An antibody Fv against a Burkholderiaceae surface antigen domain

The target is a surface antigen domain-containing protein from Burkholderiaceae.

Target sequence: MHIRSSSYGRLGRLGRRQLQLAVCSVFLSYAAGSYAANLGFLMNTPISYMKQRDLQQLNRAARMALDSKQDGEALDWNNDGTGNSVHVEGTITPLNTRKDGDRSCRTLAIVAKAKGQTQTWAPTACKDDAPDSKWQLLKQ

Starting Fv, numbered sequentially along each chain: VH: EVQLVESGGVLVKPGGSLKLSCAASGFDFDDHFMSWVRQTPEKRLEWVATIGNFLSNLYYTDDVKGRFTVSRDNARNNLFLQMSHLRSEDTGIYYCSRTPDDGDFDFWGRGTTLTVSS VL: DIQMTQSPTSLSVSVGETVTITCRISENINNYLAWYQQKEGKSPQLLVYAASNLADGVPSRFSGSGSGTQYSLKINSLQSEDFGNYYCQHNNNYPLTFGGGTKVEIK

In silico complex, binder last:
Amino acid sequence: MHIRSSSYGRLGRLGRRQLQLAVCSVFLSYAAGSYAANLGFLMNTPISYMKQRDLQQLNRAARMALDSKQDGEALDWNNDGTGNSVHVEGTITPLNTRKDGDRSCRTLAIVAKAKGQTQTWAPTACKDDAPDSKWQLLKQ
Amino acid sequence: EVQLVESGGVLVKPGGSLKLSCAASGFDFDDHFMSWVRQTPEKRLEWVATIGNFLSNLYYTDDVKGRFTVSRDNARNNLFLQMSHLRSEDTGIYYCSRTPDDGDFDFWGRGTTLTVSS
Amino acid sequence: DIQMTQSPTSLSVSVGETVTITCRISENINNYLAWYQQKEGKSPQLLVYAASNLADGVPSRFSGSGSGTQYSLKINSLQSEDFGNYYCQHNNNYPLTFGGGTKVEIK
Repeated sequence: MHIRSSSYGRLGRLGRRQLQLAVCSVFLSYAAGSYAANLGFLMNTPISYMKQRDLQQLNRAARMALDSKQDGEALDWNNDGTGNSVHVEGTITPLNTRKDGDRSCRTLAIVAKAKGQTQTWAPTACKDDAPDSKWQLLKQ
Repeated sequence: EVQLVESGGVLVKPGGSLKLSCAASGFDFDDHFMSWVRQTPEKRLEWVATIGNFLSNLYYTDDVKGRFTVSRDNARNNLFLQMSHLRSEDTGIYYCSRTPDDGDFDFWGRGTTLTVSS
Repeated sequence: DIQMTQSPTSLSVSVGETVTITCRISENINNYLAWYQQKEGKSPQLLVYAASNLADGVPSRFSGSGSGTQYSLKINSLQSEDFGNYYCQHNNNYPLTFGGGTKVEIK
């Protein structure tokens, strides 16, 4: 199972000023573009400390939760074994399983913790009803 | 065998927009991170963007934030780079690259050339 | 951003000589360093990953070494096909950055 991640962050007092300045100059077009913004990787969030091996481990855990956990049932995950000196851990909880046309969709509540900070986000993934179809992230 | 084929590079005026494409084959595309790397006329290599294979793992070099958007279509094994507000310093050869777990670039396409000039 | 300084910028050498290229890094990158070779008119190709591991198909005359903030690529008994540009790159954290390159050319 591959690890995937989205990043959002909560910043301390000083980081909030930097984020607000960056958002005013850089992210105005993103608000209009309706992306799930990946603002956190610029702001010392748990995701910003993750290297590619960590992110693959998170993505693997996310797919495992989608395949094997009931709504409200958390899967614990961490970055043990990736070689990163920054420890990252958290949970992935599927929510709101539903049909959307010919596909099933689930929301994932993802929590990541590192260096005393917590980051939470909730992407939606969908899978066609066909056997062997793969989960794909629904673009917001 | 792994193949990566970039396309879409042309001459564009400053301020213009362009979308580059990369067709991938010979590996499980949706299990890999993918990247764009450019080479300047001075032969310097610059990482541009990386996109993860599932969750919204989007990373950009500072120079392109707000102007470039990397995206992928896993059903068709395509990687894209949407560029806007192009500048002369964006001129170069743009390579599509597979990015394994270690964050190095283990396979590179042949590149597509973008020239931003009046 | 992590700064990467390659030296030398260029080398003029003969076939059979031993070449060493050095990459100095502004902070510890914990062996998350790769080396690439680019021959004239071609795309870069991975030579070394994780500081010292040869990529598949790379001849054993190439070797990577180093740790912390200083790394080296060594080419023993250089062959005619080894002329070209060489780049180091770190992948310790984003943003990813490359060294400025080293041109290895025939004397």

Every structure and effect described here comes from comparing computed models of the interface, and none is measured.

1. We begin with heavy-chain p.Asn53Ser/p.Thr99Phe, judged against the reference, meaning the best design so far. Asn53, in CDR-H2, hydrogen-bonds to target Gln56 and Asn59, while Thr99, in CDR-H3, meets target Gln52 through packing and a backbone hydrogen bond. Predicted binding is essentially unchanged, so we keep the starting design. The pose shifts, Ser53 only grazes target Asn59, and Phe99 rests against target Gln52. New bonds from the heavy-chain 54 and 55 backbone to target Asn59 may offset the losses.

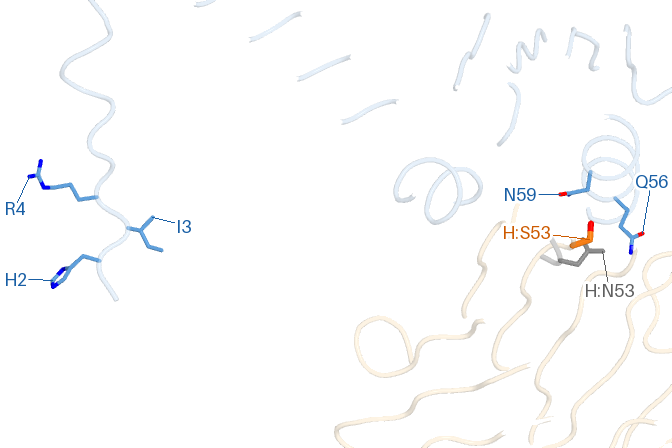
Heavy-chain p.Asn53Ser near target Gln56 and Asn59, with the old side chain gray, the new one orange and target residues blue. Throughout, dashed lines are the polar contacts of just the one model drawn; some don't hold up in repeat predictions, and the text doesn't count them.

2. Next comes heavy-chain p.Ser56Gln/p.Asp102Trp. Ser56, in CDR-H2, just brushes target Leu137, and Asp102, in CDR-H3, forms a salt bridge with target Arg53. The modelled interface improves greatly, and this becomes the reference. The longer Gln56 reaches target Leu137, Trp102 lies against target Arg53, and heavy-chain Asp101 takes over the salt bridge. An aromatic ring suits arginine's flat, charged tip, so the loop plausibly gains packing without giving up charge pairing. We cannot divide the credit between the swaps.

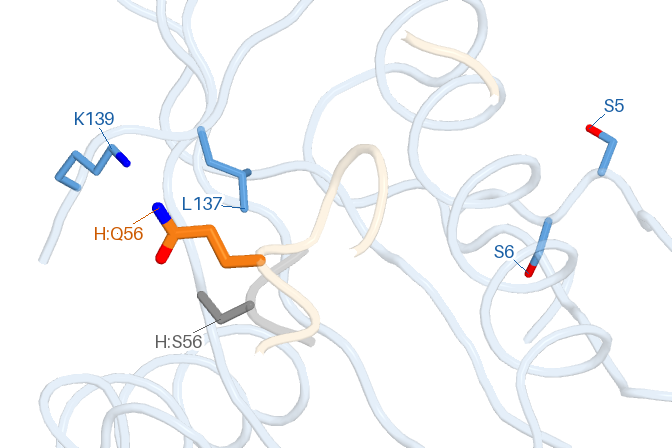
Heavy-chain p.Ser56Gln with target Leu137 and Lys139.

3. Take heavy-chain p.Asn53Lys/p.Trp102Asp. Asn53 bonds to target Asn59 and, through its backbone, to target Arg63, while Trp102 covers target Arg53. The pair ranks far worse and is dropped. No reliable docking emerges, so we have no new contacts to read. Asp102 was compatible with the starting complex, which casts suspicion on a lysine near target Arg60 and Arg63, though losing the tryptophan may also matter.

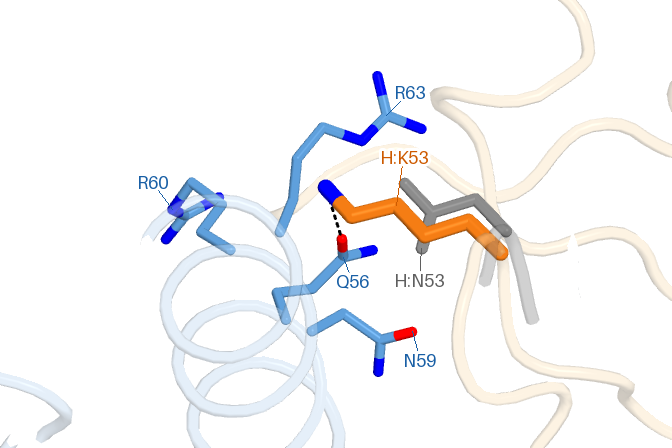
Heavy-chain p.Asn53Lys with target Gln56, Asn59, Arg60 and Arg63.

4. In CDR-H2 we now try heavy-chain p.Asn57Gln/p.Leu58Pro. Asn57 hydrogen-bonds to target Asn59, and Leu58 skims target Asn38. This is computed to be favorable, and both swaps enter the reference. Gln57 trades the hydrogen bond for packing against target Leu55, while Pro58 has no lasting contact. Light-chain Tyr32 also gains contacts with target Arg53 and the Thr82 backbone. Glutamine's extra reach or a stiffer loop could be responsible.

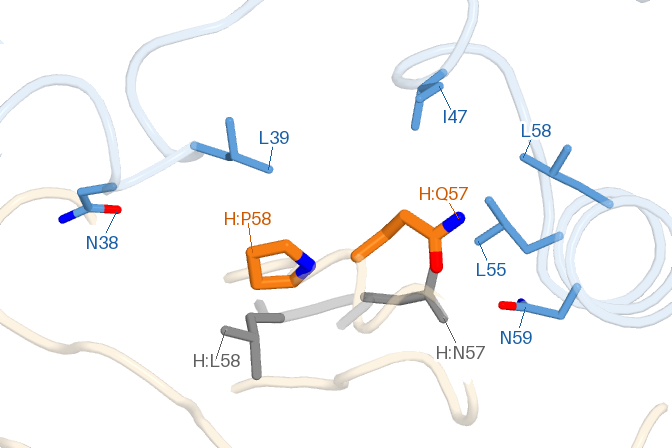
Heavy-chain p.Asn57Gln/p.Leu58Pro with target Asn38, Leu55, Leu58 and Asn59.

5. We turn to light-chain p.Leu96Trp, in CDR-L3, where the leucine makes no consistent contact with the target. The design ranks about level, and the reference stands. The larger ring does reach target Gln52, but heavy-chain Asn53 loses its bond to target Asn59, and light-chain Tyr32 leaves target Arg53. The bulk seems to redistribute contacts for no net gain.

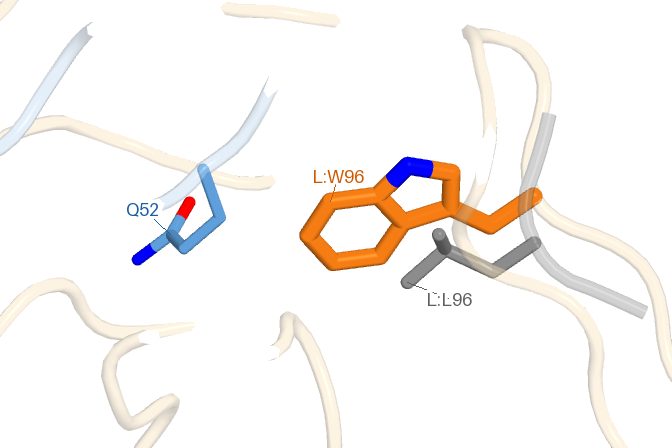
Light-chain p.Leu96Trp beside target Gln52.

6. In the same loop, consider light-chain p.Asn93Arg/p.Tyr94Ile. Asn93 has no stable contact, and Tyr94 lightly touches target Met50, Gln52 and Leu55. Predicted binding is sharply reduced, so neither swap is kept. The pose moves, neither new residue engages the target, and heavy-chain Thr99 loses its backbone bond to target Gln52. The tyrosine may matter more than its light contacts suggest, or the arginine may be unwelcome near target Lys51.

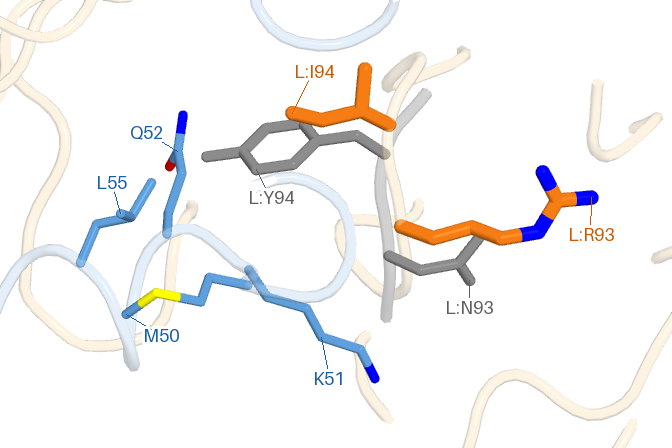
Light-chain p.Asn93Arg/p.Tyr94Ile with target Met50, Lys51, Gln52 and Leu55.

7. This step joins heavy-chain p.Leu55Glu with light-chain p.Tyr32Trp. Leu55 nestles among target Leu58, Asn59, Ala62 and Ile110, its backbone bonding to Asn59. Tyr32, in CDR-L1, lies against target Arg53 and bonds to the target's Thr82 backbone. The modelled interface deteriorates badly, and we discard the pair. The Fv cannot be placed with confidence. Burying a carboxylate in a largely nonpolar patch is probably costly, but tryptophan also removes the tyrosine hydroxyl, so either swap could contribute.

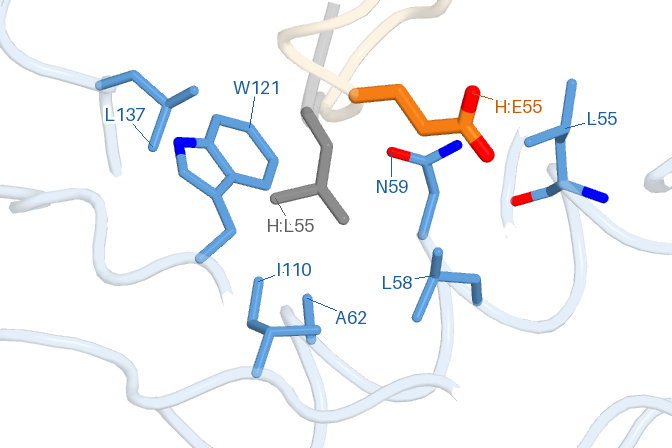
Heavy-chain p.Leu55Glu laid onto the earlier pose, with target Leu58, Asn59, Ala62 and Ile110.

8. Now for heavy-chain p.Asp31Trp/p.Leu55Pro. Asp31, in CDR-H1, makes a salt bridge with target Arg63, and Leu55 fills the patch beside target Ala62 and Ile110. These swaps are expected to hurt considerably and are left behind. In a shifted pose, Trp31 spreads over target Ala62, Arg63, Leu66 and Leu137 and bonds to the Trp135 backbone, while Pro55 moves to target Ile47 and Leu55. The ring's new contacts apparently cannot make up for the lost salt bridge and leucine anchor.

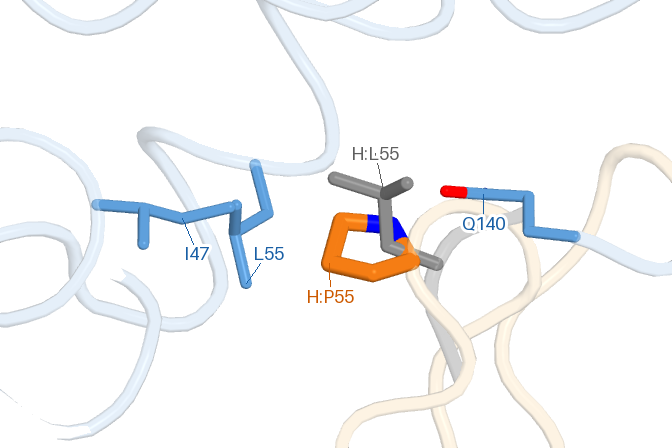
Heavy-chain p.Leu55Pro, the old binder laid onto the new pose, with target Ile47 and Leu55.

9. Here we replace prolines, with heavy-chain p.Pro58Leu/p.Pro100Thr. Pro58 has no regular target partner, and Pro100 bonds through its backbone to target Gln52. The ranking hardly moves, so the prolines stay. Leu58 is likewise unengaged, and Thr100 keeps the backbone bond, which needs no particular side chain. This hints that Gln57 mattered more than Pro58 in step 4, without proving it.

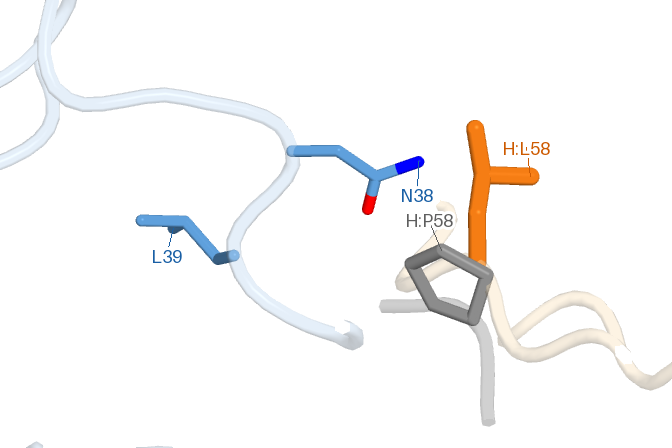
Heavy-chain p.Pro58Leu with target Asn38 and Leu39.

10. Next is a single swap in CDR-H2, heavy-chain p.Phe54Ile. The phenylalanine contacts target Asn59, Ala62, Arg63, Leu66, Trp135 and Leu137. Predicted binding is improved, giving us a new reference. Ile54 keeps contact with target Ala62 and Arg63, and its backbone bonds to target Asn59. The pose shifts, heavy-chain framework Arg72 gains a backbone bond to target Gln136, and salt bridges to target Lys134 are lost. The gain belongs to this swap, perhaps because a compact hydrophobic side chain lets the loop settle better against the helix.

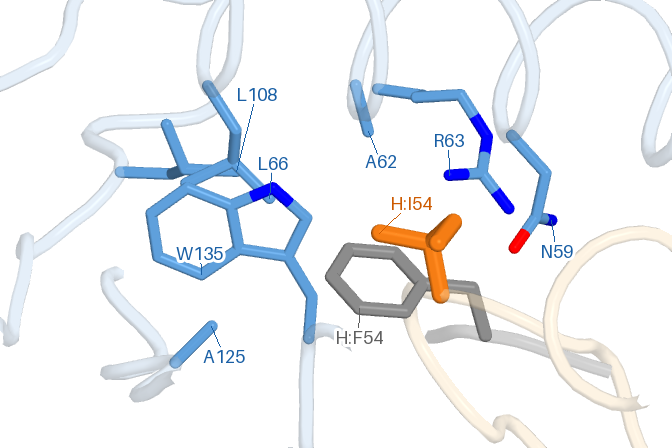
Heavy-chain p.Phe54Ile with target Asn59, Ala62, Arg63, Leu66 and Trp135.

11. We pair heavy-chain p.Gly103Leu with light-chain p.Tyr32Gly. Gly103, in CDR-H3, sits at the fringe of target Gln52, and Tyr32 leans on target Arg53. The result is computed to be strongly unfavorable, and the reference is retained. Leu103 reaches target Gln52, but Gly32 contacts nothing steadily, and light-chain Asn91 and Asn92 lose their backbone bonds to target Arg53. The ring probably holds that arginine in position, although crowding by the leucine remains possible.

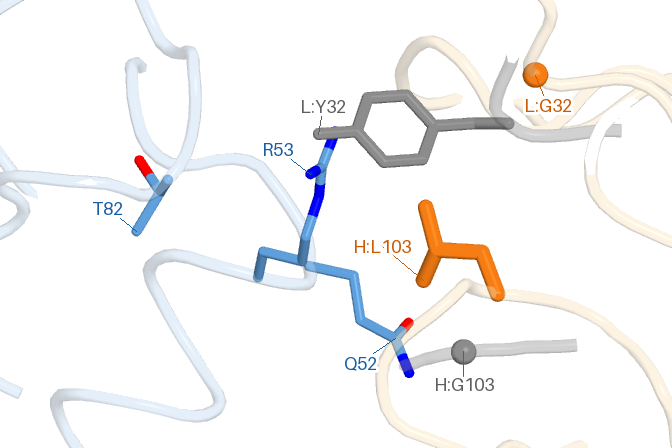
Heavy-chain p.Gly103Leu and light-chain p.Tyr32Gly with target Gln52, Arg53 and Thr82.

12. Consider heavy-chain p.Phe29Pro/p.Gly52Pro. Phe29, in CDR-H1, makes glancing contact with target Lys134, as Gly52, in CDR-H2, does with target Asn59. The modelled interface is about as good as before, and we carry neither swap forward. Pro29 presses against target Lys134, while Pro52 stays marginal. The salt bridge to target Arg63 passes from heavy-chain Asp30 to Asp28, so neighboring acids seem able to cover for each other.

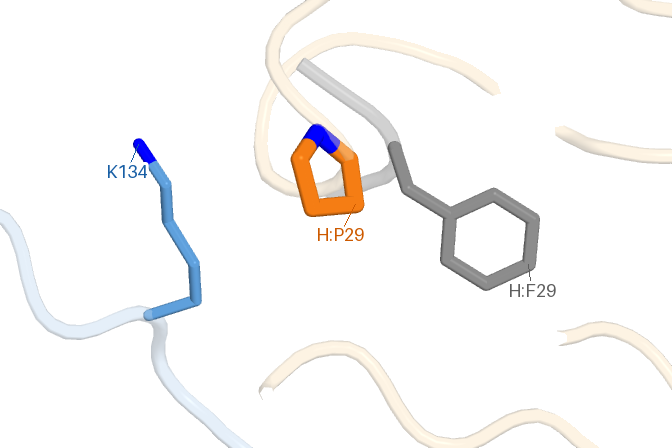
Heavy-chain p.Phe29Pro beside target Lys134.

13. Back in CDR-H3, we test heavy-chain p.Pro100Asn/p.Gly103Ser. The Pro100 backbone now bonds to target Gln56, and Gly103 grazes target Gln52. The computed effect is neutral, leaving the reference in place. Asn100 preserves the backbone bond, and Ser103 hydrogen-bonds to target Gln52 and Gln56. Such bonds may do little more than replace those the polar groups would make with water.

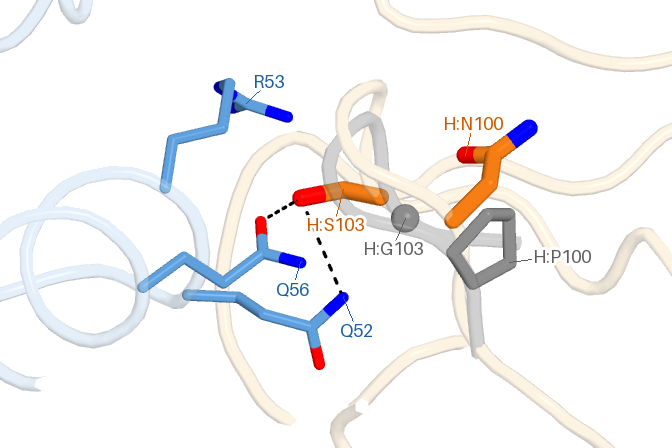
Heavy-chain p.Pro100Asn/p.Gly103Ser with target Gln52, Arg53 and Gln56.

14. Then comes heavy-chain p.Gly52Lys/p.Asp101Glu. Gly52 lies just within reach of target Asn59, and Asp101 only brushes target Gln56 and Arg60. This variant ranks much worse and is set aside. Its placement is too uncertain to assign contacts. Proline was tolerated at position 52, so lysine's length or charge is a plausible problem, but the longer acid is not tested alone.

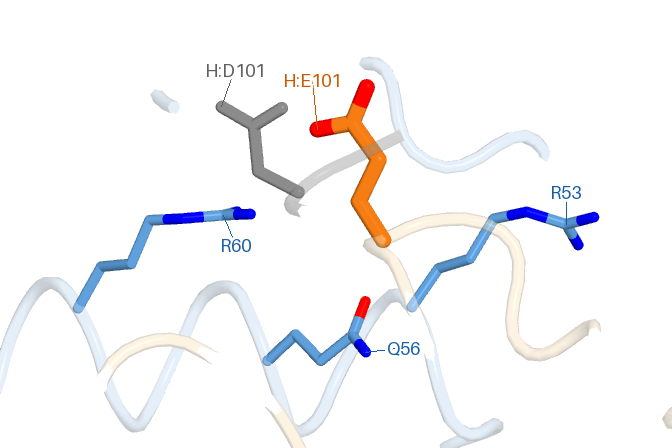
Heavy-chain p.Asp101Glu with target Arg53, Gln56 and Arg60.

15. We move to heavy-chain p.Ile54Gly/p.Leu55Met. Ile54 rests on target Ala62 and Arg63, Leu55 on target Leu58, Asn59, Ala62 and Ile110, and both backbones bond to target Asn59. Predicted binding is greatly reduced, and the pair is rejected. No dependable complex is found. Glycine removes packing and loosens the loop, while methionine is more flexible than leucine, so this patch may need shape as well as hydrophobicity.

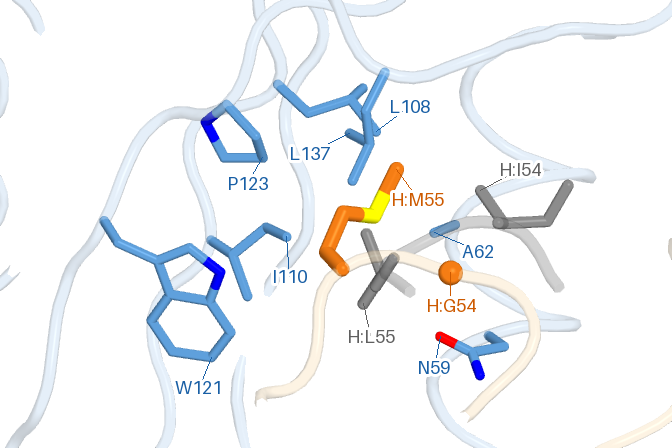
Heavy-chain p.Ile54Gly/p.Leu55Met with target Asn59, Ala62, Leu108 and Ile110.

16. Now take heavy-chain p.Phe33Pro/p.Gln57Pro. Phe33, in CDR-H1, lies across target Leu55, Gln56 and Asn59, whereas Gln57 no longer has a steady contact. The swaps are expected to hurt severely, so the reference holds. Again the docking is unreliable. Losing the ring would uncover the helix face, and either proline could distort its loop.

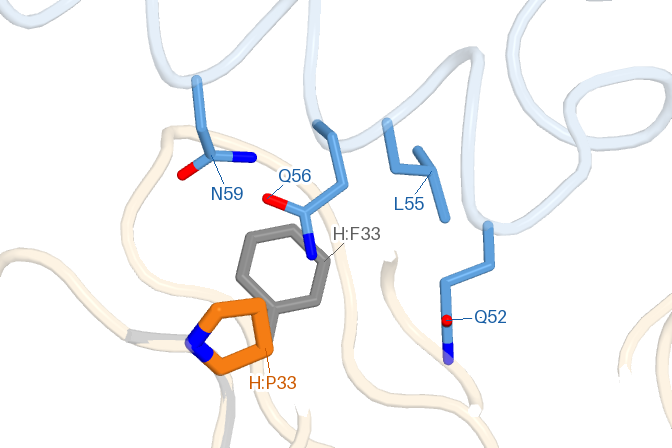
Heavy-chain p.Phe33Pro laid onto the earlier pose, with target Gln52, Leu55, Gln56 and Asn59.

17. We combine heavy-chain p.Gln57Pro with light-chain p.Tyr94Phe. Gln57 has no persistent target partner, while Tyr94 both lies against and hydrogen-bonds to target Gln52. The modelled interface deteriorates markedly, and neither swap is adopted. Pro57 stays out of contact, and Phe94, lacking the hydroxyl, only skims target Gln52 and Leu55. Heavy-chain Ile54 also leaves target Ala62, and heavy-chain Gln56 leaves target Leu137. The missing hydroxyl and a strained CDR-H2 are both plausible causes.

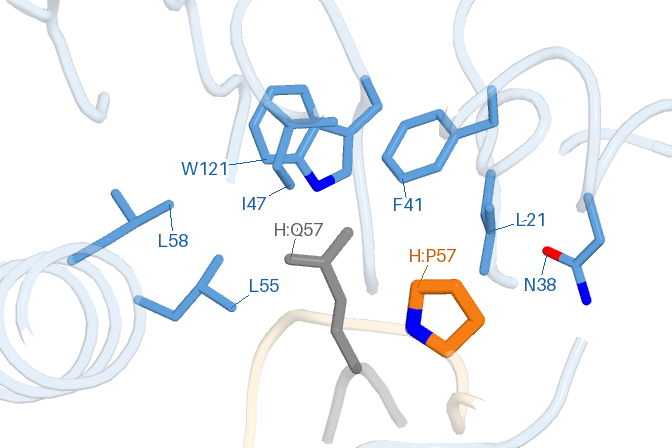
Heavy-chain p.Gln57Pro with target Asn38, Ile47, Leu55 and Leu58.

The best design is therefore the reference from step 10, carrying heavy-chain p.Phe54Ile/p.Ser56Gln/p.Asn57Gln/p.Leu58Pro/p.Asp102Trp. It ranks far better than the start, with a confidently predicted interface.

Final Fv: VH: EVQLVESGGVLVKPGGSLKLSCAASGFDFDDHFMSWVRQTPEKRLEWVATIGNILQQPYYTDDVKGRFTVSRDNARNNLFLQMSHLRSEDTGIYYCSRTPDWGDFDFWGRGTTLTVSS VL: DIQMTQSPTSLSVSVGETVTITCRISENINNYLAWYQQKEGKSPQLLVYAASNLADGVPSRFSGSGSGTQYSLKINSLQSEDFGNYYCQHNNNYPLTFGGGTKVEIK

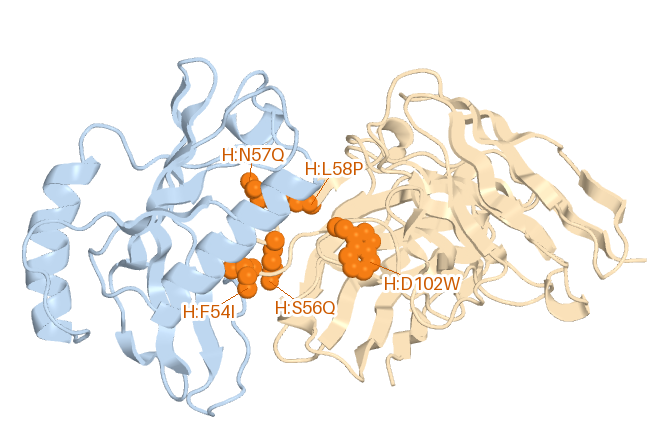
The whole final complex, with the target pale blue, the binder pale orange and side chains that differ from the start as orange spheres.

So what does this target want? The predictions favor a binder that follows its helical surface from Gln52 to Arg63. Heavy-chain 54 and 55 suit branched hydrophobic residues, isoleucine and leucine, covering target Ala62 and the nearby Leu58 and Ile110 while their backbones bond to target Asn59. Heavy-chain Phe33 supplies a ring across the helix, acids at heavy-chain 30 and 31 pair with target Arg63, and heavy-chain Gln56 reaches target Leu137. The light chain offers tyrosines, at 32 against target Arg53 and at 94 against target Gln52. Heavy-chain Gln57 and Trp102 arrive in favorable pairs, but neither keeps a steady contact in the final model, so their roles are less certain.

The predictions argue against lysine at heavy-chain 52 or 53, glycine at 54, proline at 33 or 57, and replacing heavy-chain Leu55 or either light-chain tyrosine, though each warning comes from paired swaps. Extra contacts alone are not reliably rewarded; the favored designs preserve these anchors and adjust the fit around them.